The starting design was a nanobody modelled against helices and adjoining loops of a transcriptional regulator from Collinsella. Every structure and outcome here reflects a computed view of the interface, not a laboratory measurement.

Target sequence: MAFTETLKAVMDAKNLRSVDITSDEITAPYLSRLLKGKVKEPTWQKALVIINSLDMTVDEFCDLEAKLNAKHDSTTQDKEE

Starting nanobody: QVQLVESGGGLVQAGGSLRLSCAVSGRTSSIQILGWFRQAPGKEREFVAGIEVVLGTTYVADSAKGRFTISRDNAKNSVYLQMDSLKPEDTALYYCAAAARLLGVDEYSPRDYDYWGQGTQVTVSS

Structure prediction before any mutation:
């Protein structure tokens, strides 16, 4: 399950930009590498900071990640925009 | 805090259509589920439709299935209720509601929603 795919889905759905995620711990260069797939998975500390900036709990983020992975493995359920 | 403002209500003939809108403002990133409820005079508030913000999964009450469609515009922070084939029994005050949690929420239960609008009246004449 890809942390980055879930992060992108949340950012899109909540209309969040990279500037809304960056901080002292999550620098702009780091976030850019993560979103480009050049970092496979963040460290635990970085993941917690990122998830908190999405206004979500870890449990909620992990639930979304699991559901997104299942969606890729089964019939499509369309999002409405 | 989060504010919800409904619009689009009105008087319509049976068989007609209306589109309700709900503008969401404030700390919009905290919202995980958006829903529409309705309340007819002398009745309790009942679930109409709901949508999960990230995955777009929708829920529609049996009484509205096939007639009502919920959708969301991410860029505008707005949620919509398209109401087709309206019946006099759809006459009610329609509320937009939002939940700031994803897990442990019964989408059908008004008690699980944290924020509420003031409502918009829909009246369906025969």
């Amino acid at each position: 399950m890809a942390f980055t795919e879930t992060l992108k889905a949340v950012m899109d759905a909540k209309n969040l930009r990279s500037v809304d995620i960056t901080s002292d711990e999550i620098t702009a260069p780091y976030l850019s590498r993560l979103l480009k797939g050049k970092v496979k998975e963040p460290t635990w500390q970085k993941a917690l900071v990122i998830i908190n900036s999405l206004d979500m709990t870890v449990d909620e983020f992990c639930d979304l990640e699991a559901k997104l992975n299942a969606k890729h493995d089964s019939t499509t359920q369309d999002k409405e925009e | 805090q989060v504010q919800l403002v409904e619009s689009g209500g009105g008087l319509v003939q049976a068989g007609g259509s209306l589109r309700l809108s709900c503008a969401v403002s404030g700390r919009t990133s905290s919202i995980q589920i958006l829903g529409w409820f309705r309340q007819a005079p002398g009745k309790e508030r009942e679930f109409v439709a709901g949508i999960e913000v990230v995955l777009g999964t929708t829920y529609v009450a049996d009484s509205a299935k096939g007639r009502f469609t919920i959708s969301r515009d991410n860029a505008k922070n707005s949620v919509y209720l398209q109401m087709d084939s309206l019946k006099p029994e759809d006459t009610a005050l329609y509320y937009c509601a939002a939940a700031a949690r994803l897990l442990g929420v019964d989408e059908y239960s008004p008690r699980d929603y944290d924020y509420w609008g003031q409502g918009t009246q829909v009246t369906v004449s025969s």

Residues are numbered sequentially along each chain, not by an antibody scheme. In CDR1, R27 formed a salt bridge with target D55, while S29 hydrogen-bonded to target K14 and D55, and Q32 to target E60. CDR2 laid V53, V54 and L55 against the helices. From CDR3, L102 and L103 rested around target E60, and framework residues R72 and N74 bonded to the target backbone at A13 and D12, respectively.

## Trial 1: V54M

Were the binder to take on V54M, the predicted result would be a large loss of binding. This CDR2 valine had nestled among target A9, V10, A13 and L64, and with methionine the binder could not be placed reliably. The longer side chain probably overfilled a shallow hydrophobic hollow.

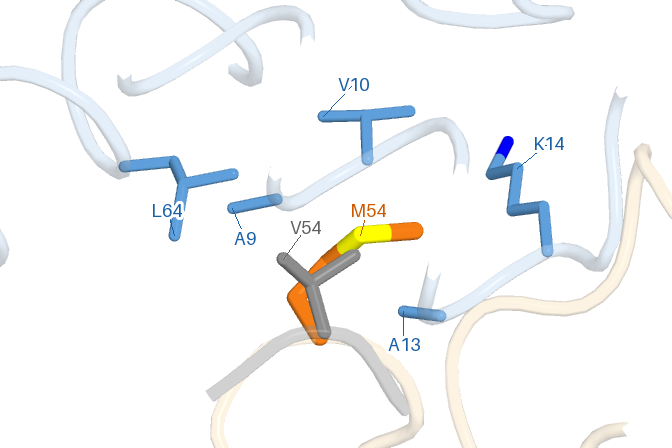
V54M beside target A9, V10, A13, K14 and L64, with the old side chain gray, the new one orange and target residues blue. Here and below, any dashes link polar atoms that lie close in one sampled model; the text goes by what most predictions agree on, which may be fewer bonds.

## Trial 2: I31T

Should the binder carry I31T, its affinity was predicted to rise. Either residue at this CDR1 position only grazed target K14, but framework N74 and N77 gained hydrogen bonds to target N15. The benefit may have been indirect, with the smaller, polar threonine letting the loop settle differently. This became the current lead.

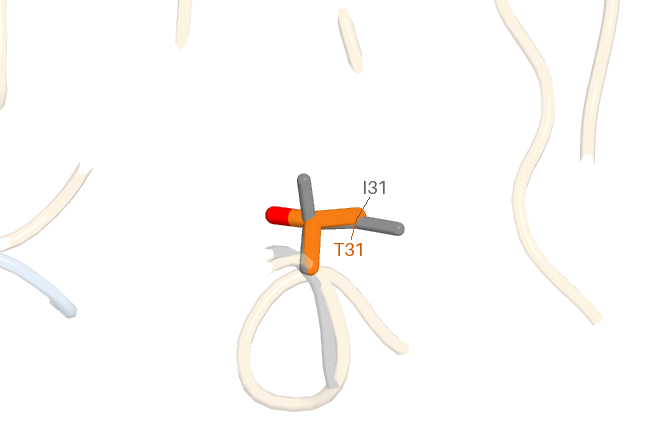
I31T, with no target residue close enough to be drawn.

## Trial 3: E52F

Given E52F, the binder was expected to bind far worse. The CDR2 glutamate had only brushed target K67, and phenylalanine made no lasting contact. A new hydrogen bond from binder S30 to target D55 did not compensate. Losing a negative charge near the lysine may have mattered, though so light a contact hardly explains the size of the drop.

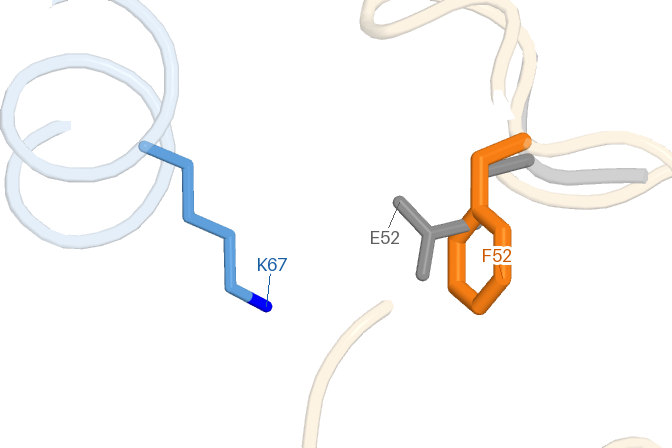
E52F beside target K67.

## Trial 4: V53I

The modelled interface after V53I was about as stable as before. Isoleucine leaned on target A13 just as valine had, so this CDR2 position apparently had room for an extra carbon. The framework hydrogen bonds to target N15 disappeared, and the current lead kept valine.

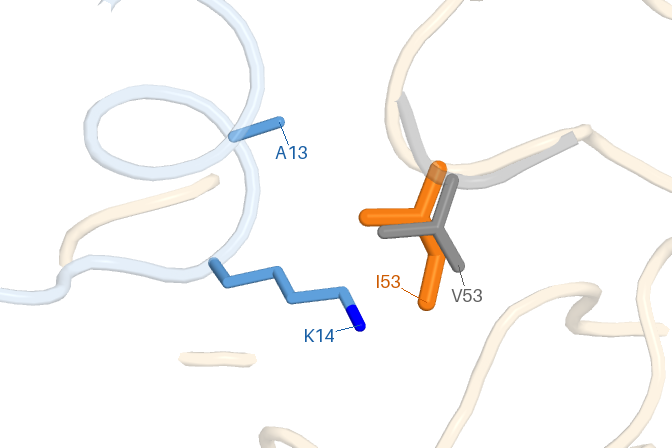
V53I beside target A13 and K14.

## Trial 5: S29D

Carrying S29D, the binder was severely impaired in predicted binding. The CDR1 serine had bonded to target K14 through the backbone while also touching and hydrogen-bonding to target D55. Aspartate left no dependable pose, plausibly because it set one carboxylate against another.

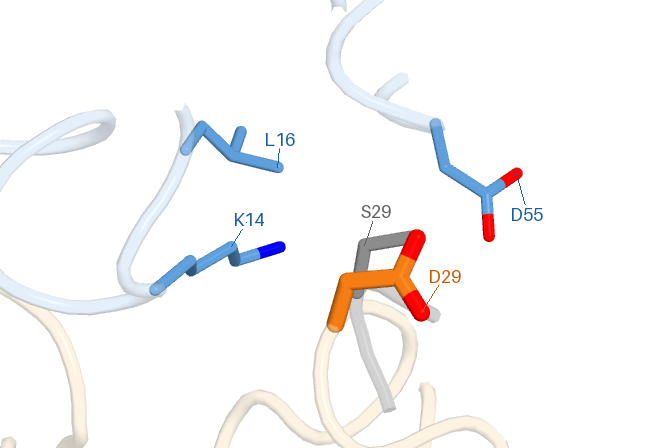
S29D beside target K14, L16 and D55.

## Trial 6: S30L

In terms of predicted binding, S30L was an improvement, and it joined I31T in the current lead. Both serine and leucine lay against target D55, but leucine may have buried more surface at this part of CDR1. The hydrogen bonds from binder N74 and N77 to target N15 were lost, suggesting that they were dispensable.

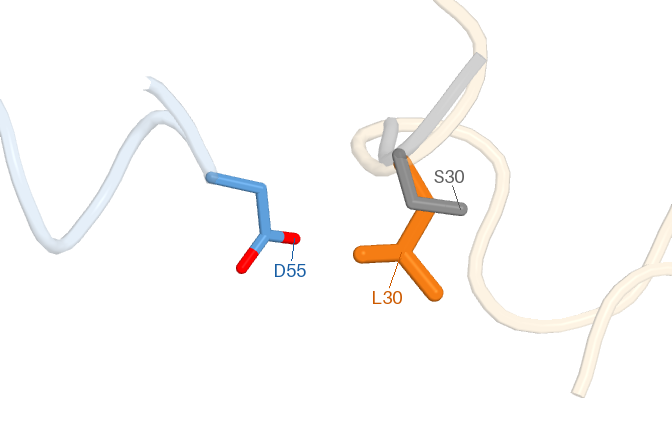
S30L beside target D55.

## Trial 7: S29V, Q32N and V53Y

Were the binder to take on S29V, Q32N and V53Y together, the model pointed to a large loss of binding. No convincing pose remained. Valine removed the hydroxyl facing target D55, asparagine shortened the side chain that had reached target E60, and tyrosine brought a large ring to target A13. Any of these could have hurt, and the trial did not separate them.

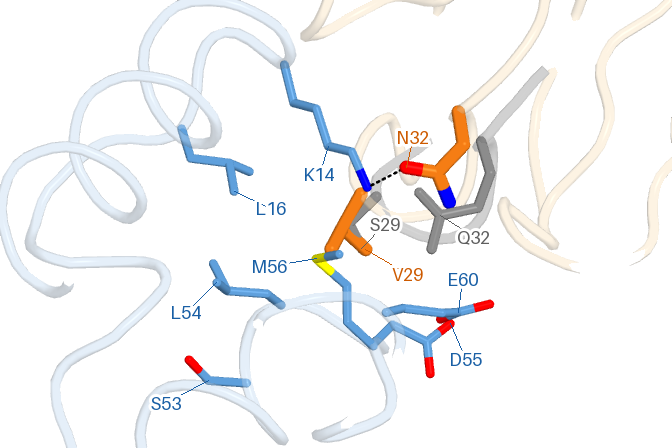
S29V and Q32N beside target K14, L16, S53, L54, D55, M56 and E60.

## Trial 8: S29F

With S29F alone, affinity was expected to fall steeply. Serine had been tucked against target L16 and D55, whereas the phenylalanine variant found no settled position. A rigid ring with no hydrogen-bond donor seemed ill suited to this close, partly polar site.

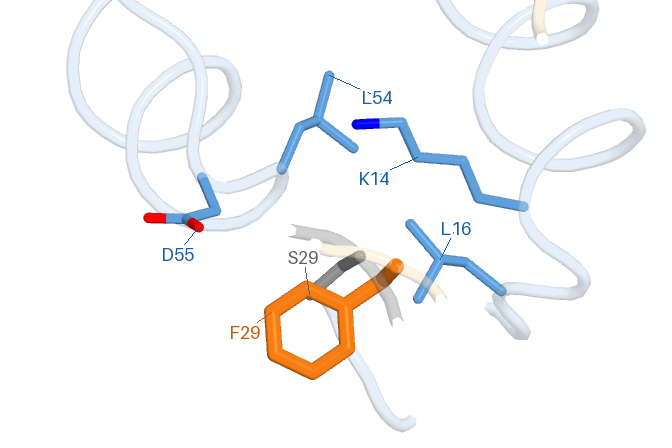
S29F beside target K14, L16, L54 and D55.

## Trial 9: R27E

Given R27E, the binder was predicted to bind worse. The charge reversal in CDR1 broke the salt bridge to target D55, and glutamate found no stable partner, as one would expect near another acid. Binder N74 regained its backbone hydrogen bond to target N15 without making up the difference.

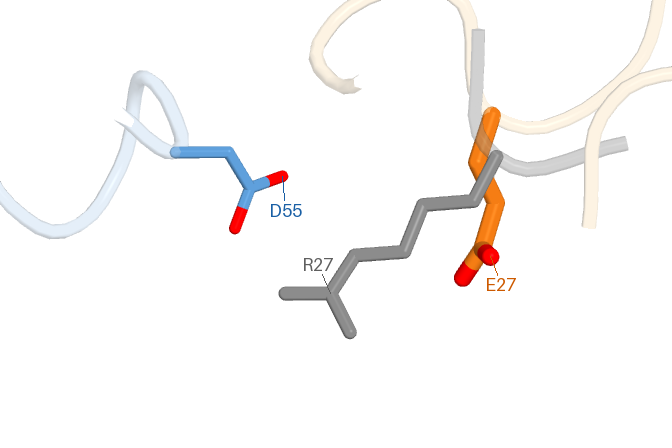
R27E beside target D55.

## Trial 10: Q32F, V53I and L55I

The interface after Q32F, V53I and L55I was computed to be more stable, and all three entered the current lead. Binder F32 traded a hydrogen bond to target E60 for packing against K14, M56 and E60, where methionine and the aliphatic stems of the charged residues could suit a ring. Binder I53 now reached target K14 as well as A13. Binder I55 kept leucine's contacts with target L64, K67 and L68 and added a backbone hydrogen bond to K71.

Nearby, binder T28 gained a hydrogen bond to the backbone of target K14, and binder N74 shifted its packing from target A13 to D12. V53I had been neutral alone in an earlier background, but no single edit could be credited here.

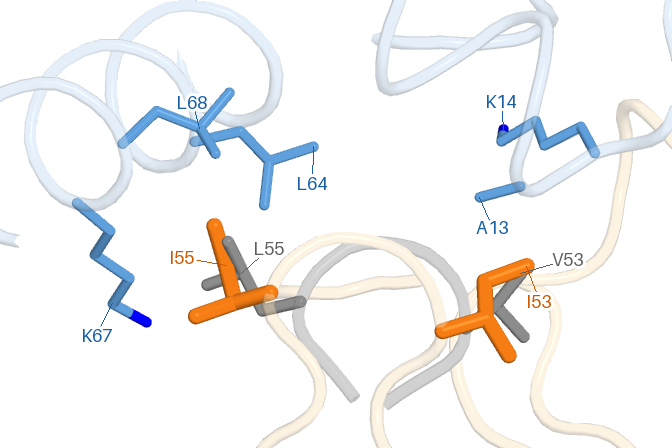
L55I and V53I beside target A13, K14, L64, K67 and L68.

## Trial 11: S29W

Carrying S29W, the binder fell far below the current lead in predicted binding. Serine's contacts with target K14, L16 and D55 gave way to an uncertain pose. As with phenylalanine, a bulky ring probably could not fit where the loop approached the target so closely.

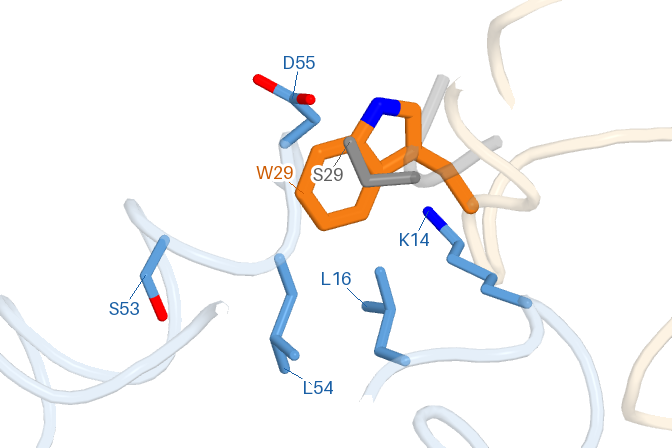
S29W, laid onto the earlier design's pose, beside target K14, L16, S53, L54 and D55.

## Trial 12: R101Y

For predicted binding, R101Y was a step backward. Arginine and tyrosine at this CDR3 position each barely reached target E60, so direct contacts did not account for the result. The positive charge may have complemented the acidic stretch of target D59, E60 and D63 from a distance.

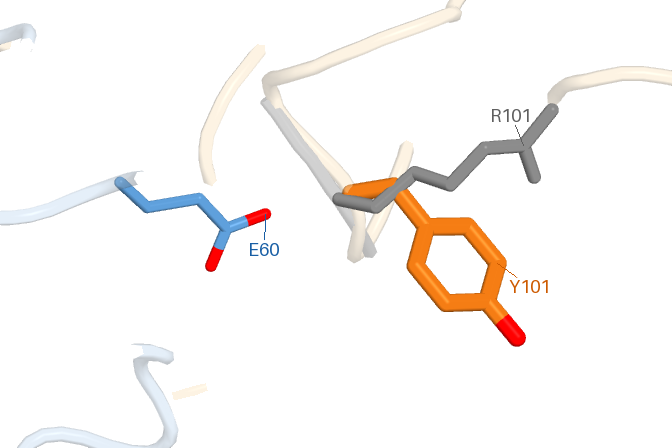
R101Y beside target E60.

## Trial 13: S29R

Were the binder to take on S29R, a loss of binding would be expected, though a milder one than with the other replacements for this serine. Arginine kept the backbone bond to target K14 and the packing on L16 and D55, formed a salt bridge with D55, and bonded to the backbone of target S53. However, binder T28 and I53 lost hold of target K14, and binder N77 left target N15. The flexible, positive side chain apparently found room at its neighbours' expense.

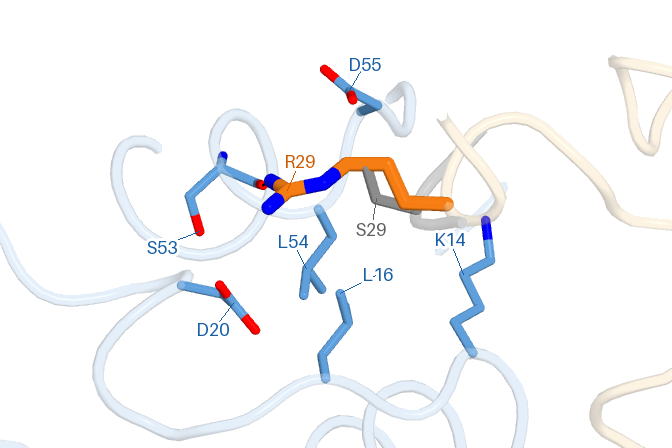
S29R beside target K14, L16, D20, S53, L54 and D55.

## Trial 14: V54W

Should the binder carry V54W, its modelled affinity would drop sharply. Valine's fit among target A9, V10, A13 and L64 was replaced by no credible pose. Together with the methionine result, this suggested that the hollow favored a compact side chain over added hydrophobic bulk.

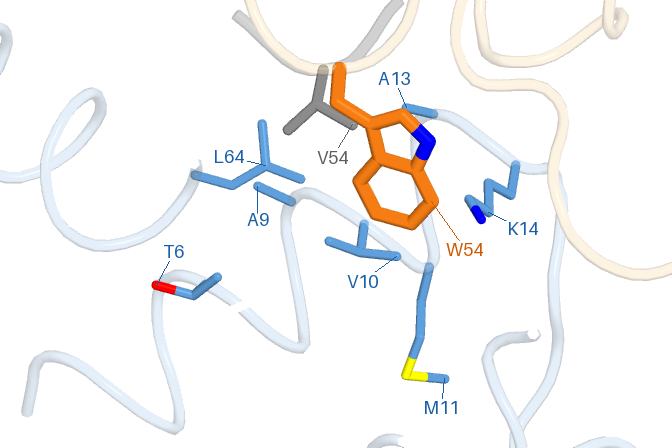
V54W, laid onto the earlier design's pose, beside target T6, A9, V10, M11, A13, K14 and L64.

## Trial 15: R27P

Given R27P, the binder was predicted to bind far worse. The salt bridge to target D55 vanished, and proline held no consistent contact. Binder T31 gained a backbone hydrogen bond to target K14 while binder I53 slipped off that lysine. Beyond removing the charge, proline may have distorted CDR1, which would explain why the drop was larger than with glutamate.

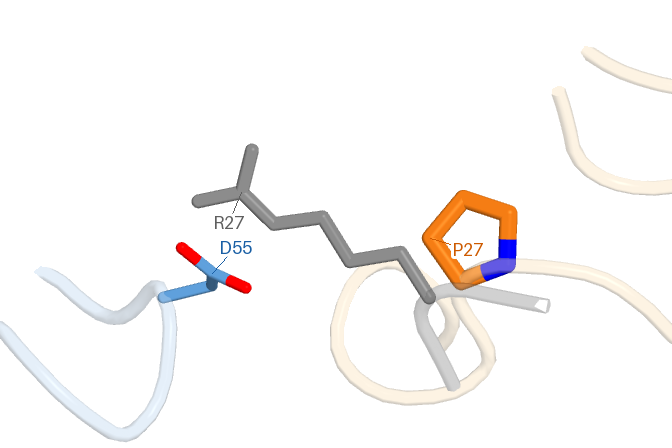
R27P beside target D55.

## Trial 16: T28V, F32L and R101P

The predicted interface after T28V, F32L and R101P was much less stable. The binder no longer adopted a trustworthy pose. Valine lacked threonine's hydroxyl for bonding to the backbone of target K14, leucine offered less surface to target K14, M56 and E60, and proline removed a charge and constrained the CDR3 backbone. Their individual effects could not be disentangled.

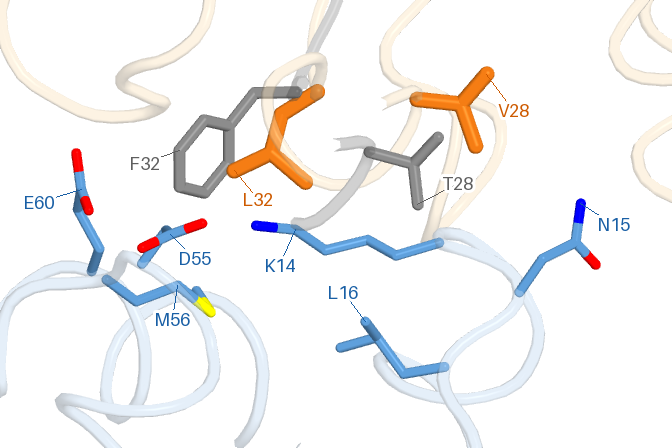
F32L and T28V beside target K14, N15, L16, D55, M56 and E60.

## The final design

The best design came from trial 10 and carried S30L, I31T, Q32F, V53I and L55I. It was predicted to bind far better than the starting nanobody, with a confidently modelled interface.

Final nanobody: QVQLVESGGGLVQAGGSLRLSCAVSGRTSLTFILGWFRQAPGKEREFVAGIEIVIGTTYVADSAKGRFTISRDNAKNSVYLQMDSLKPEDTALYYCAAAARLLGVDEYSPRDYDYWGQGTQVTVSS

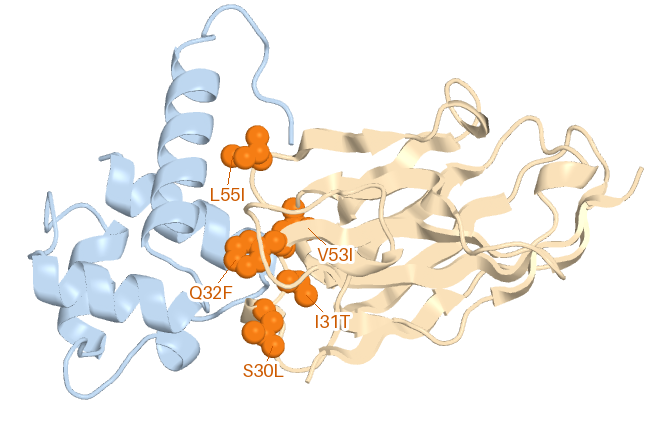
The whole final complex, with the target pale blue, the binder pale orange and side chains that differ from the start as orange spheres.

## What this target wants

Around target D55, the predictions favored arginine at binder position 27 for the salt bridge, a small hydrogen-bonding serine at 29 and leucine at 30. Threonine was preferred to isoleucine at 31, and binder T28 bonded to the backbone of target K14.

On the helices, they favored a compact valine at binder position 54. Isoleucines at 53 and 55 and phenylalanine at 32 were supported as a set. Binder L102 and L103, along with framework R72, N74 and N77, completed the interface but were never varied.

The predictions argued against acids facing target D55, bulk at binder positions 29 and 54, and proline at 27. They also favored keeping binder E52 and R101, whose replacement by aromatic residues was costly even though both scarcely touched the target.